# Substitutions in a minibinder against single-stranded DNA-binding protein

The target was single-stranded DNA-binding protein.

Target sequence: MTGETIVTITGNLVADPEIRFTGKGTPVARFRVASTPRVYDRSTGQWTDGESLFITCTVWRHVAEHVCESLHSGMSVIVQGRLRQRTYTDGDGIKRTTFDLDADDVGLSLRHRIAYTDTTLPPALASPPAAPPRPEHAPAHGAPDHERRSRPQRHRGWAPVR

Starting binder: ESAAARMARRYLGNSRRAIRMLRSLFRFGSGPRAIEEYLSALYEGLSPDRFEAIVDRASRELSPEERRALRRLVRRVRRAHR

Here is the predicted structure of the unmutated complex.
């Protein structure tokens, strides 16, 4: 082991993935995942939402292409990769620290949905009116930072406007 | 074949995806060569009307600087195809 921190996270995409190509033509895609744990409150006897974890995930090469073609905002995913700390200077000259996930793989979570493969239904004969089920919880969580996530970003890098 | 061209060919039947990817390439900061390869593959695979509709649609959400860059790249693509 090289001392890297490997994590697996689950959560929902907060927006559609973004993709670019490097100078050598390598695809790289970025997406942000919101993970909200359920926490048991012994004093009330109820399960409540804990504090959400938001993490930006990066994938490369064919995984980047597949993420962009397969995933969109709200989808529930499982992501595994290396947790990395990144420091940058924001537009006001202030140094900021963020944590990013350099992901090796991304999977669609089946906790709340049925998935279909090409070998099950030919695309031309699929039932066109049946939309894929939406995850029960994904579109409903209102992340507190809507305005920051919805603004177009022109800067290179992952410095969100927060 | 570049990854940009390969992805463009997959989107020839899906203008919505083609538009969204073109916007993403600018927003996420792709270099002009990759964007030009993407546009060239769309140009080769679509009717002129379809191609222009995608470019016009994508440009509506771009900044003035990005629109100028997009126009330059489209002119290059057209020139390369006569």
């Amino acid at each position: 082991m090289t001392g890297e921190t490997i994590v697996t996270i689950t959560g929902n995409l907060v927006a559609d993935p973004e993709i670019r190509f490097t100078g050598k033509g390598t695809p790289v895609a970025r997406f942000r995942v919101a993970s909200t744990p359920r926490v048991y409150d012994r004093s009330t006897g109820q399960w409540t939402d804990g504090e959400s974890l938001f993490i930006t995930c990066t994938v490369w090469r064919h995984v980047a292409e597949h993420v962009c073609e397969s995933l969109h905002s709200g989808m529930s995913v499982i992501v595994q990769g290396r947790l990395r700390q990144r420091t940058y200077t924001d537009g006001d000259g202030i140094k900021r620290t963020t944590f990013d996930l350099d992901a090796d793989d991304v999977g669609l979570s089946l906790r709340h949905r049925i998935a279909y493969t090409d070998t099950t239904l030919p695309p031309a004969l699929a039932s066109p009116p049946a939309a894929p089920p939406r995850p029960e919880h994904a579109p409903a969580h209102g992340a507190p930072d809507h305005e920051r996530r919805s603004r177009p970003q022109r800067h290179r890098g992952w410095a969100p406007v927060r | 074949e570049s990854a940009a061209a390969r992805m463009a060919r997959r989107y020839l039947g899906n203008s919505r995806r083609a538009i969204r990817m073109l916007r993403s390439l600018f927003r996420f900061g792709s270099g002009p060569r990759a964007i030009e390869e993407y546009l060239s593959a769309l140009y080769e695979g679509l009717s002129p009307d379809r191609f222009e509709a995608i470019v016009d649609r994508a440009s509506r959400e771009l900044s003035p600087e990005e629109r100028r860059a997009l126009r330059r790249l489209v002119r290059r693509v057209r020139r390369a195809h006569r």

Every structure and outcome described here was computed, and none came from a measurement.

## Candidate 1: R27K

R27K in helix 2 ranked about level with the starting design, which remained the template, the design on which further substitutions were made. Neither arginine nor lysine made steady contact with the target.

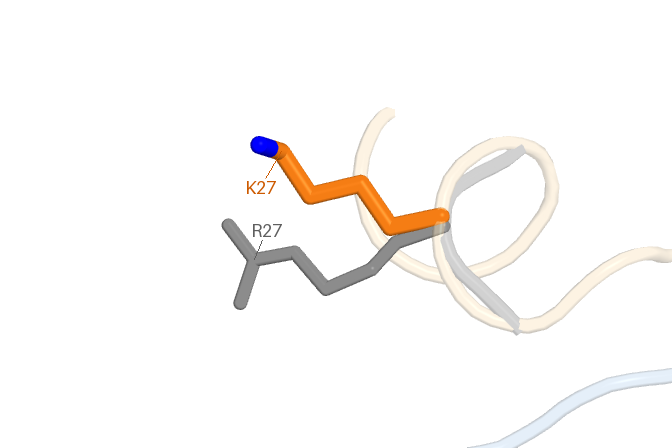
R27K, with the old binder laid onto the new pose, the old side chain gray and the new one orange; target residues, blue in close-ups, are too distant to appear. Here and below, any dashes link polar atoms that lie close in one sampled model; only those that persist from model to model count as bonds in the text.

## Candidate 2: G29Y

The loop substitution G29Y gave a predicted loss and was dropped. Glycine had only grazed target R20, and the tyrosine variant could not be placed reliably. The loop may have needed glycine's flexibility or small size.

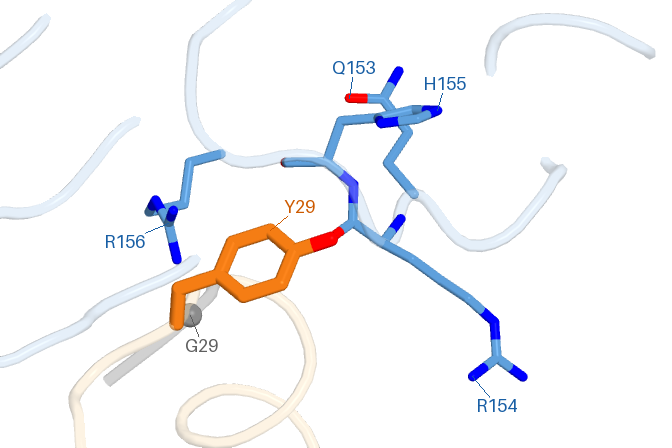
G29Y laid onto the earlier design's pose, near target Q153, R154, H155 and R156.

## Candidate 3: L25A and F28Q

Together, L25A and F28Q in helix 2 produced a large predicted gain, and this candidate became the template. Leucine had packed against target I19 and F21, whereas alanine reached only F21. Phenylalanine had covered target E18, I19, R20, A29 and R30; glutamine kept the R20 contact and hydrogen-bonded to E18.

Elsewhere, binder M7 and M21 gained target C68, and target F21 exchanged its contacts with binder A3 and M21 for packing with S30. The smaller side chains may have let the binder settle differently, but neither substitution could be credited alone.

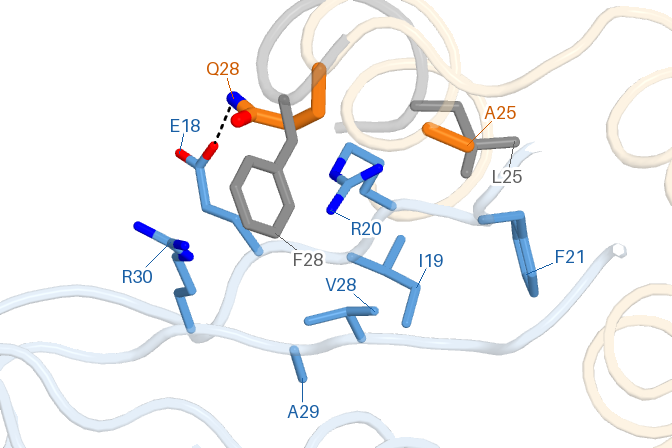
L25A and F28Q with target E18, I19, R20, F21, V28, A29 and R30.

## Candidate 4: R10S

R10S in helix 1 made little difference to the ranking and was not kept. Arginine had formed a salt bridge with target E69, which serine scarcely reached. That bridge therefore seemed dispensable in this template.

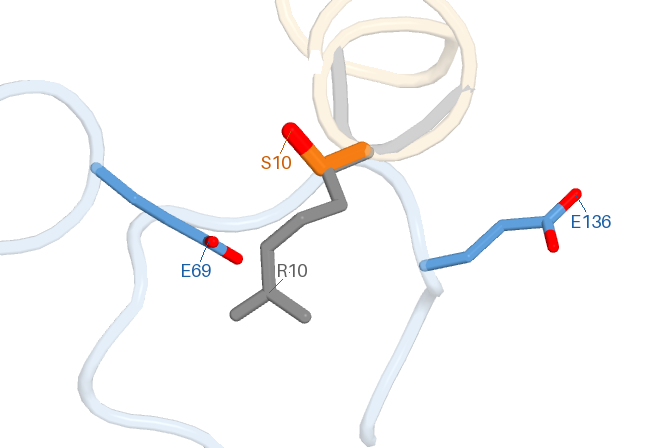
R10S near target E69 and E136, with the old binder laid onto the new pose.

## Candidate 5: L12A

With L12A, the ranking held steady and the template stayed. This helix 1 position had no persistent target contact with either side chain.

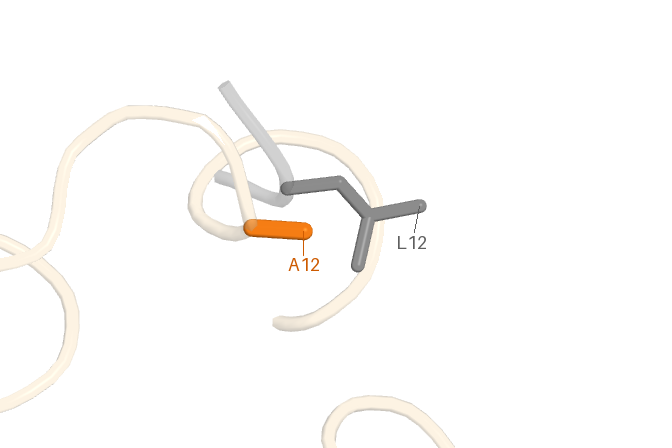
L12A, with no target residue close enough to draw.

## Candidate 6: M21I

M21I in helix 2 ranked better and was carried forward. Isoleucine lay against target I19 and C68, as methionine had, while binder M7 lost its contact with C68. The contacts did not explain the gain, though a stiffer, branched side chain may have fitted this hydrophobic spot at less cost in flexibility.

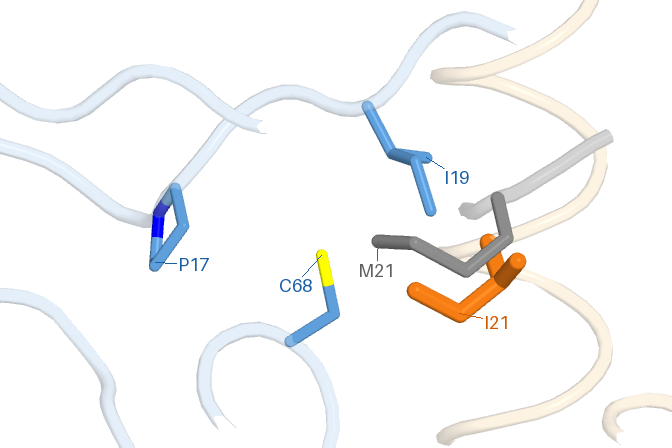
M21I beside target P17, I19 and C68.

## Candidate 7: S30Y

A large predicted loss followed S30Y, which was discarded. The loop serine had rested against target F21 and hydrogen-bonded to its backbone. No dependable pose emerged with tyrosine, whose ring was probably too large to reproduce that close approach.

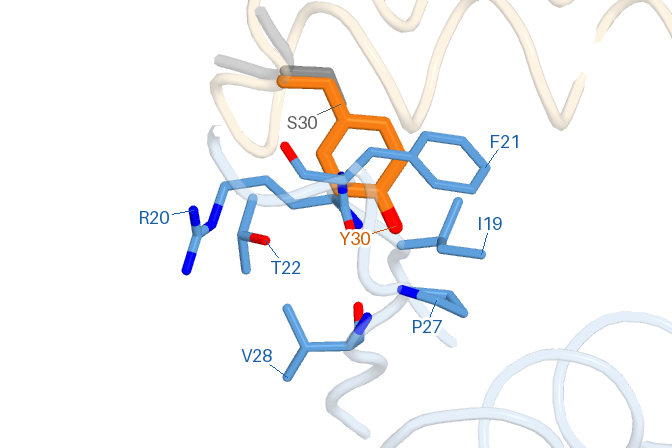
S30Y laid onto the earlier design's pose, among target residues including I19, R20, F21 and P27.

## Candidate 8: R10H and S30V

Pairing R10H with S30V ranked far worse, so the template was retained. Binder R10 had bridged to target E65 and E69, and binder S30 had bonded to the backbone of target F21; the variant's placement was uncertain. Histidine is shorter than arginine and mostly neutral, and valine lacks a hydroxyl, so either change could have contributed.

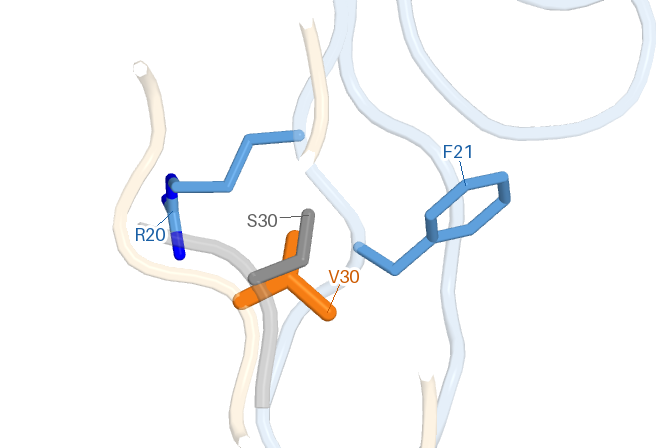
S30V laid onto the earlier design's pose, beside target R20 and F21.

## Candidate 9: Y11S

Y11S in helix 1 brought a predicted gain and entered the template. Tyrosine had leaned on target E69 and hydrogen-bonded to it, while serine made no lasting contact. Binder M7 now reached E69, and binder I21 lost target I19 and C68. Removing the ring may have let helix 1 sit more favorably, although the contacts gave no clear explanation.

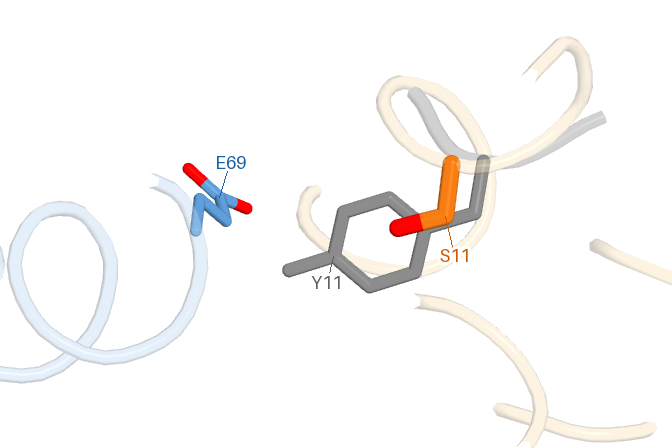
Y11S with target E69.

## Candidate 10: R20K and Q28T

The helix 2 pair R20K and Q28T ranked about the same as the template and was set aside. Binder R20 had touched target D16 and hydrogen-bonded to the backbone of target C68; lysine traded that bond for a salt bridge to D16.

Threonine lost glutamine's hydrogen bond to target E18, but bonded to the backbone of target I19 and added packing with target W158. Binder G31 also gained a backbone hydrogen bond with target F21. These exchanges may have offset one another.

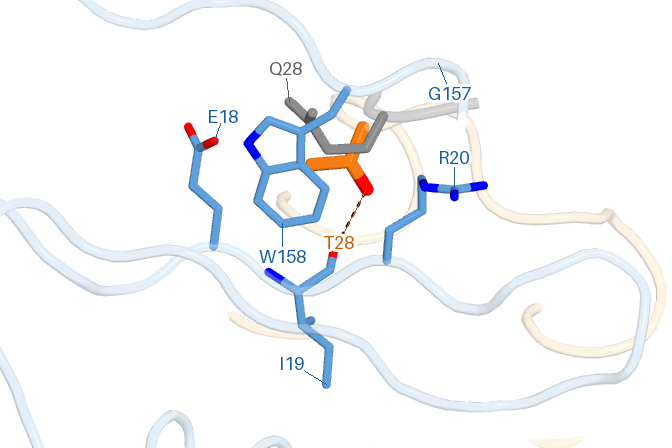
Q28T with target E18, I19, R20, G157 and W158.

## Candidate 11: R60A

Neither a predicted gain nor a loss came from R60A, and it was not adopted. This helix 4 position had no stable target contact before or after.

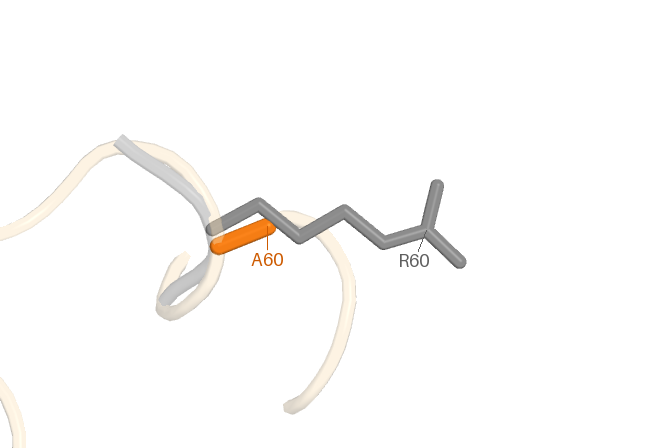
R60A, with the old binder laid onto the new pose and no target residue in drawing range.

## Candidate 12: L62G

L62G left the ranking essentially unchanged, and the template kept its leucine. Neither residue at this loop position engaged the target consistently.

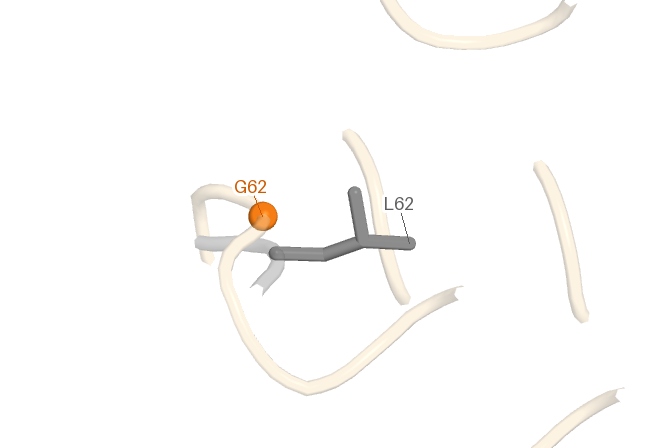
L62G, with no target residue near enough to show.

## Candidate 13: M7K

M7K in helix 1 ranked far worse and was rejected. Methionine had spanned target strand residues I19 and F21 and helix residues E65 and E69. The lysine variant had no reliable pose. Despite the nearby glutamates, burying a charge against I19 and F21 was probably costly.

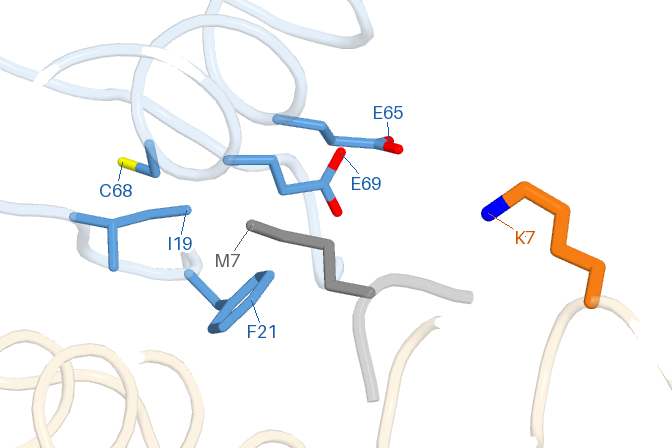
M7K laid onto the earlier design's pose, among target I19, F21, E65, C68 and E69.

## Candidate 14: A4V

A4V in helix 1 was neutral in the ranking and was not carried forward. Both alanine and valine touched target F21, so the extra bulk appeared to be tolerated without adding anything.

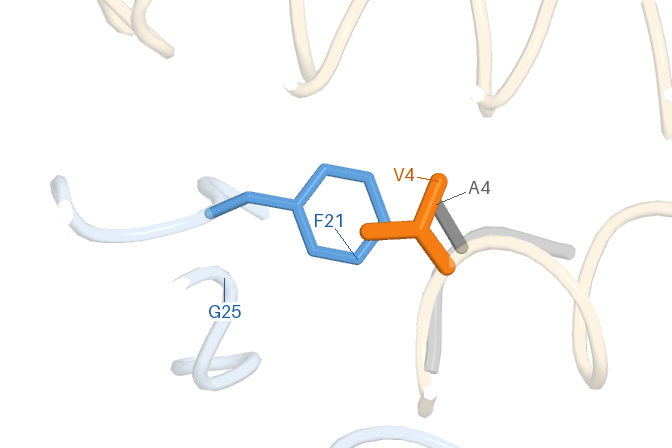
A4V beside target F21 and G25.

## Candidate 15: R10L

R10L caused a large predicted loss, leaving the template in place. Salt bridges to target E65 and E69 gave way to simple packing against E69, and binder M7 lost its own E69 contact.

Since serine had been tolerated here, lost charge alone seemed an incomplete explanation. A hydrophobic side chain may have suited the acidic patch less than a small polar one, or arginine may have mattered more once binder Y11 was gone.

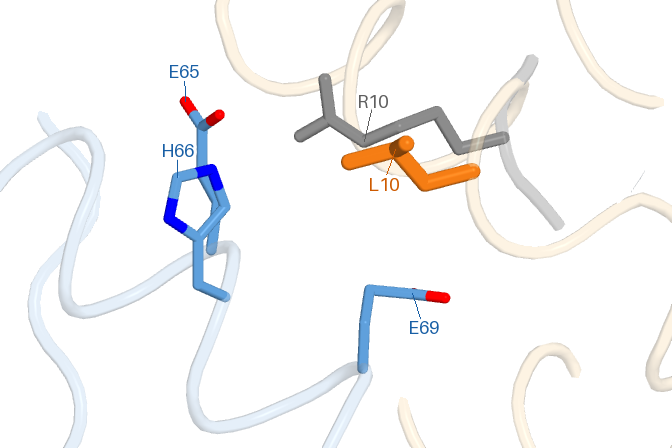
R10L with target E65, H66 and E69.

## Candidate 16: M7K and R10N

The candidate combining M7K and R10N ranked far worse and was dropped. It replaced both the methionine lying against target I19 and F21 and the arginine bridging target E65 and E69, and it could not be positioned with confidence. M7K alone had already produced a large loss, so the effect of asparagine remained unknown.

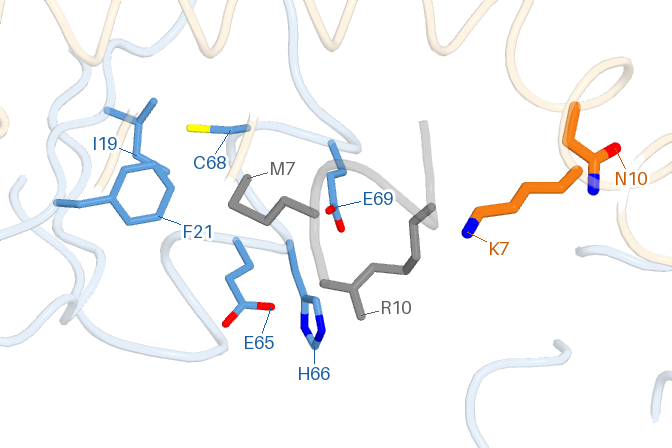
M7K and R10N laid onto the earlier design's pose, with target I19, F21, E65, H66, C68 and E69.

## Candidate 17: Q28W

Q28W ranked on a par with the template and was not kept. Tryptophan gave up the hydrogen bond to target E18 but extended the packing from E18, I19 and R20 to target V28, A29 and R30. Binder A3 also regained target F21. The broader packing may have compensated for the lost bond.

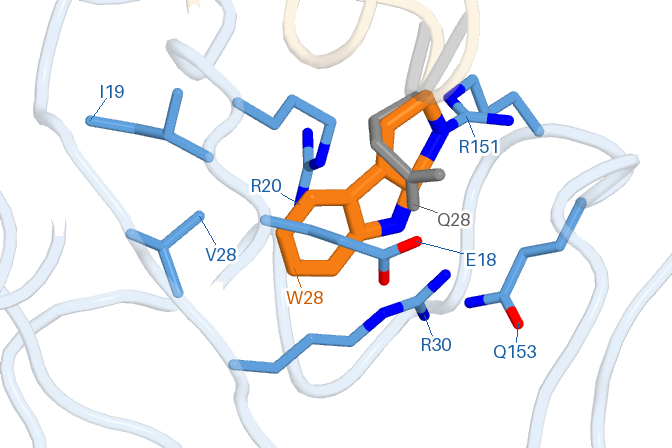
Q28W, with the old binder laid onto the new pose, near target residues including E18, I19, R20, V28 and R30.

## The final design

The best design was candidate 9, carrying L25A, F28Q, M21I and Y11S. It ranked far better than the start, and its interface was predicted with confidence.

Final binder: ESAAARMARRSLGNSRRAIRILRSAFRQGSGPRAIEEYLSALYEGLSPDRFEAIVDRASRELSPEERRALRRLVRRVRRAHR

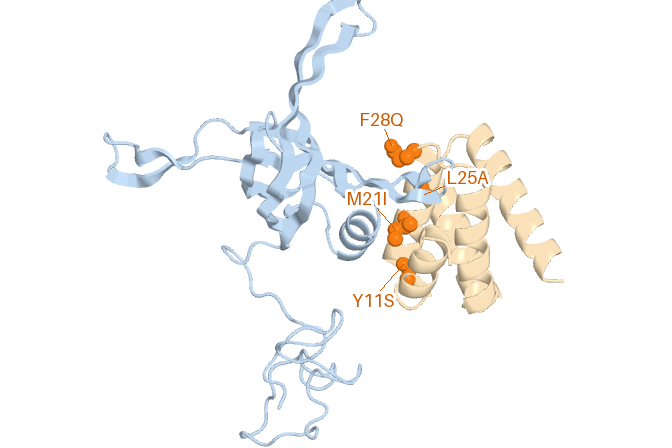
The whole final complex, with the target pale blue, the binder pale orange and the side chains that differ from the start as orange spheres.

## What the predictions favored

The predictions favored hydrophobic cover for target I19 and F21, supplied by binder M7, with A4, A25 and A34 around F21. Small polar side chains secured the target backbone, binder S24 at I19 and S30 at F21. Arginines faced the acidic target helix: binder R6 bridged to E65, R10 bridged to E65 and E69, and R17 bonded to the E69 backbone. Binder R20 reached target D16 and C68. Of these binder residues, R6, R17, S24 and A34 were never varied, so their roles rested on modelled contacts alone.

Around this core, the rankings preferred isoleucine at binder position 21, serine at 11, and alanine at 25 together with glutamine at 28. Position 28 also accepted tryptophan, or threonine alongside R20K, and extra contacts did not in themselves improve the ranking. Substitutions at positions without steady target contact changed little.

The predictions argued against lysine at binder position 7, leucine at 10, tyrosine at 29 or 30, and R10H paired with S30V. They favored keeping a hydrophobic residue at 7, a basic or small polar one at 10, and a compact glycine and serine loop beside target F21.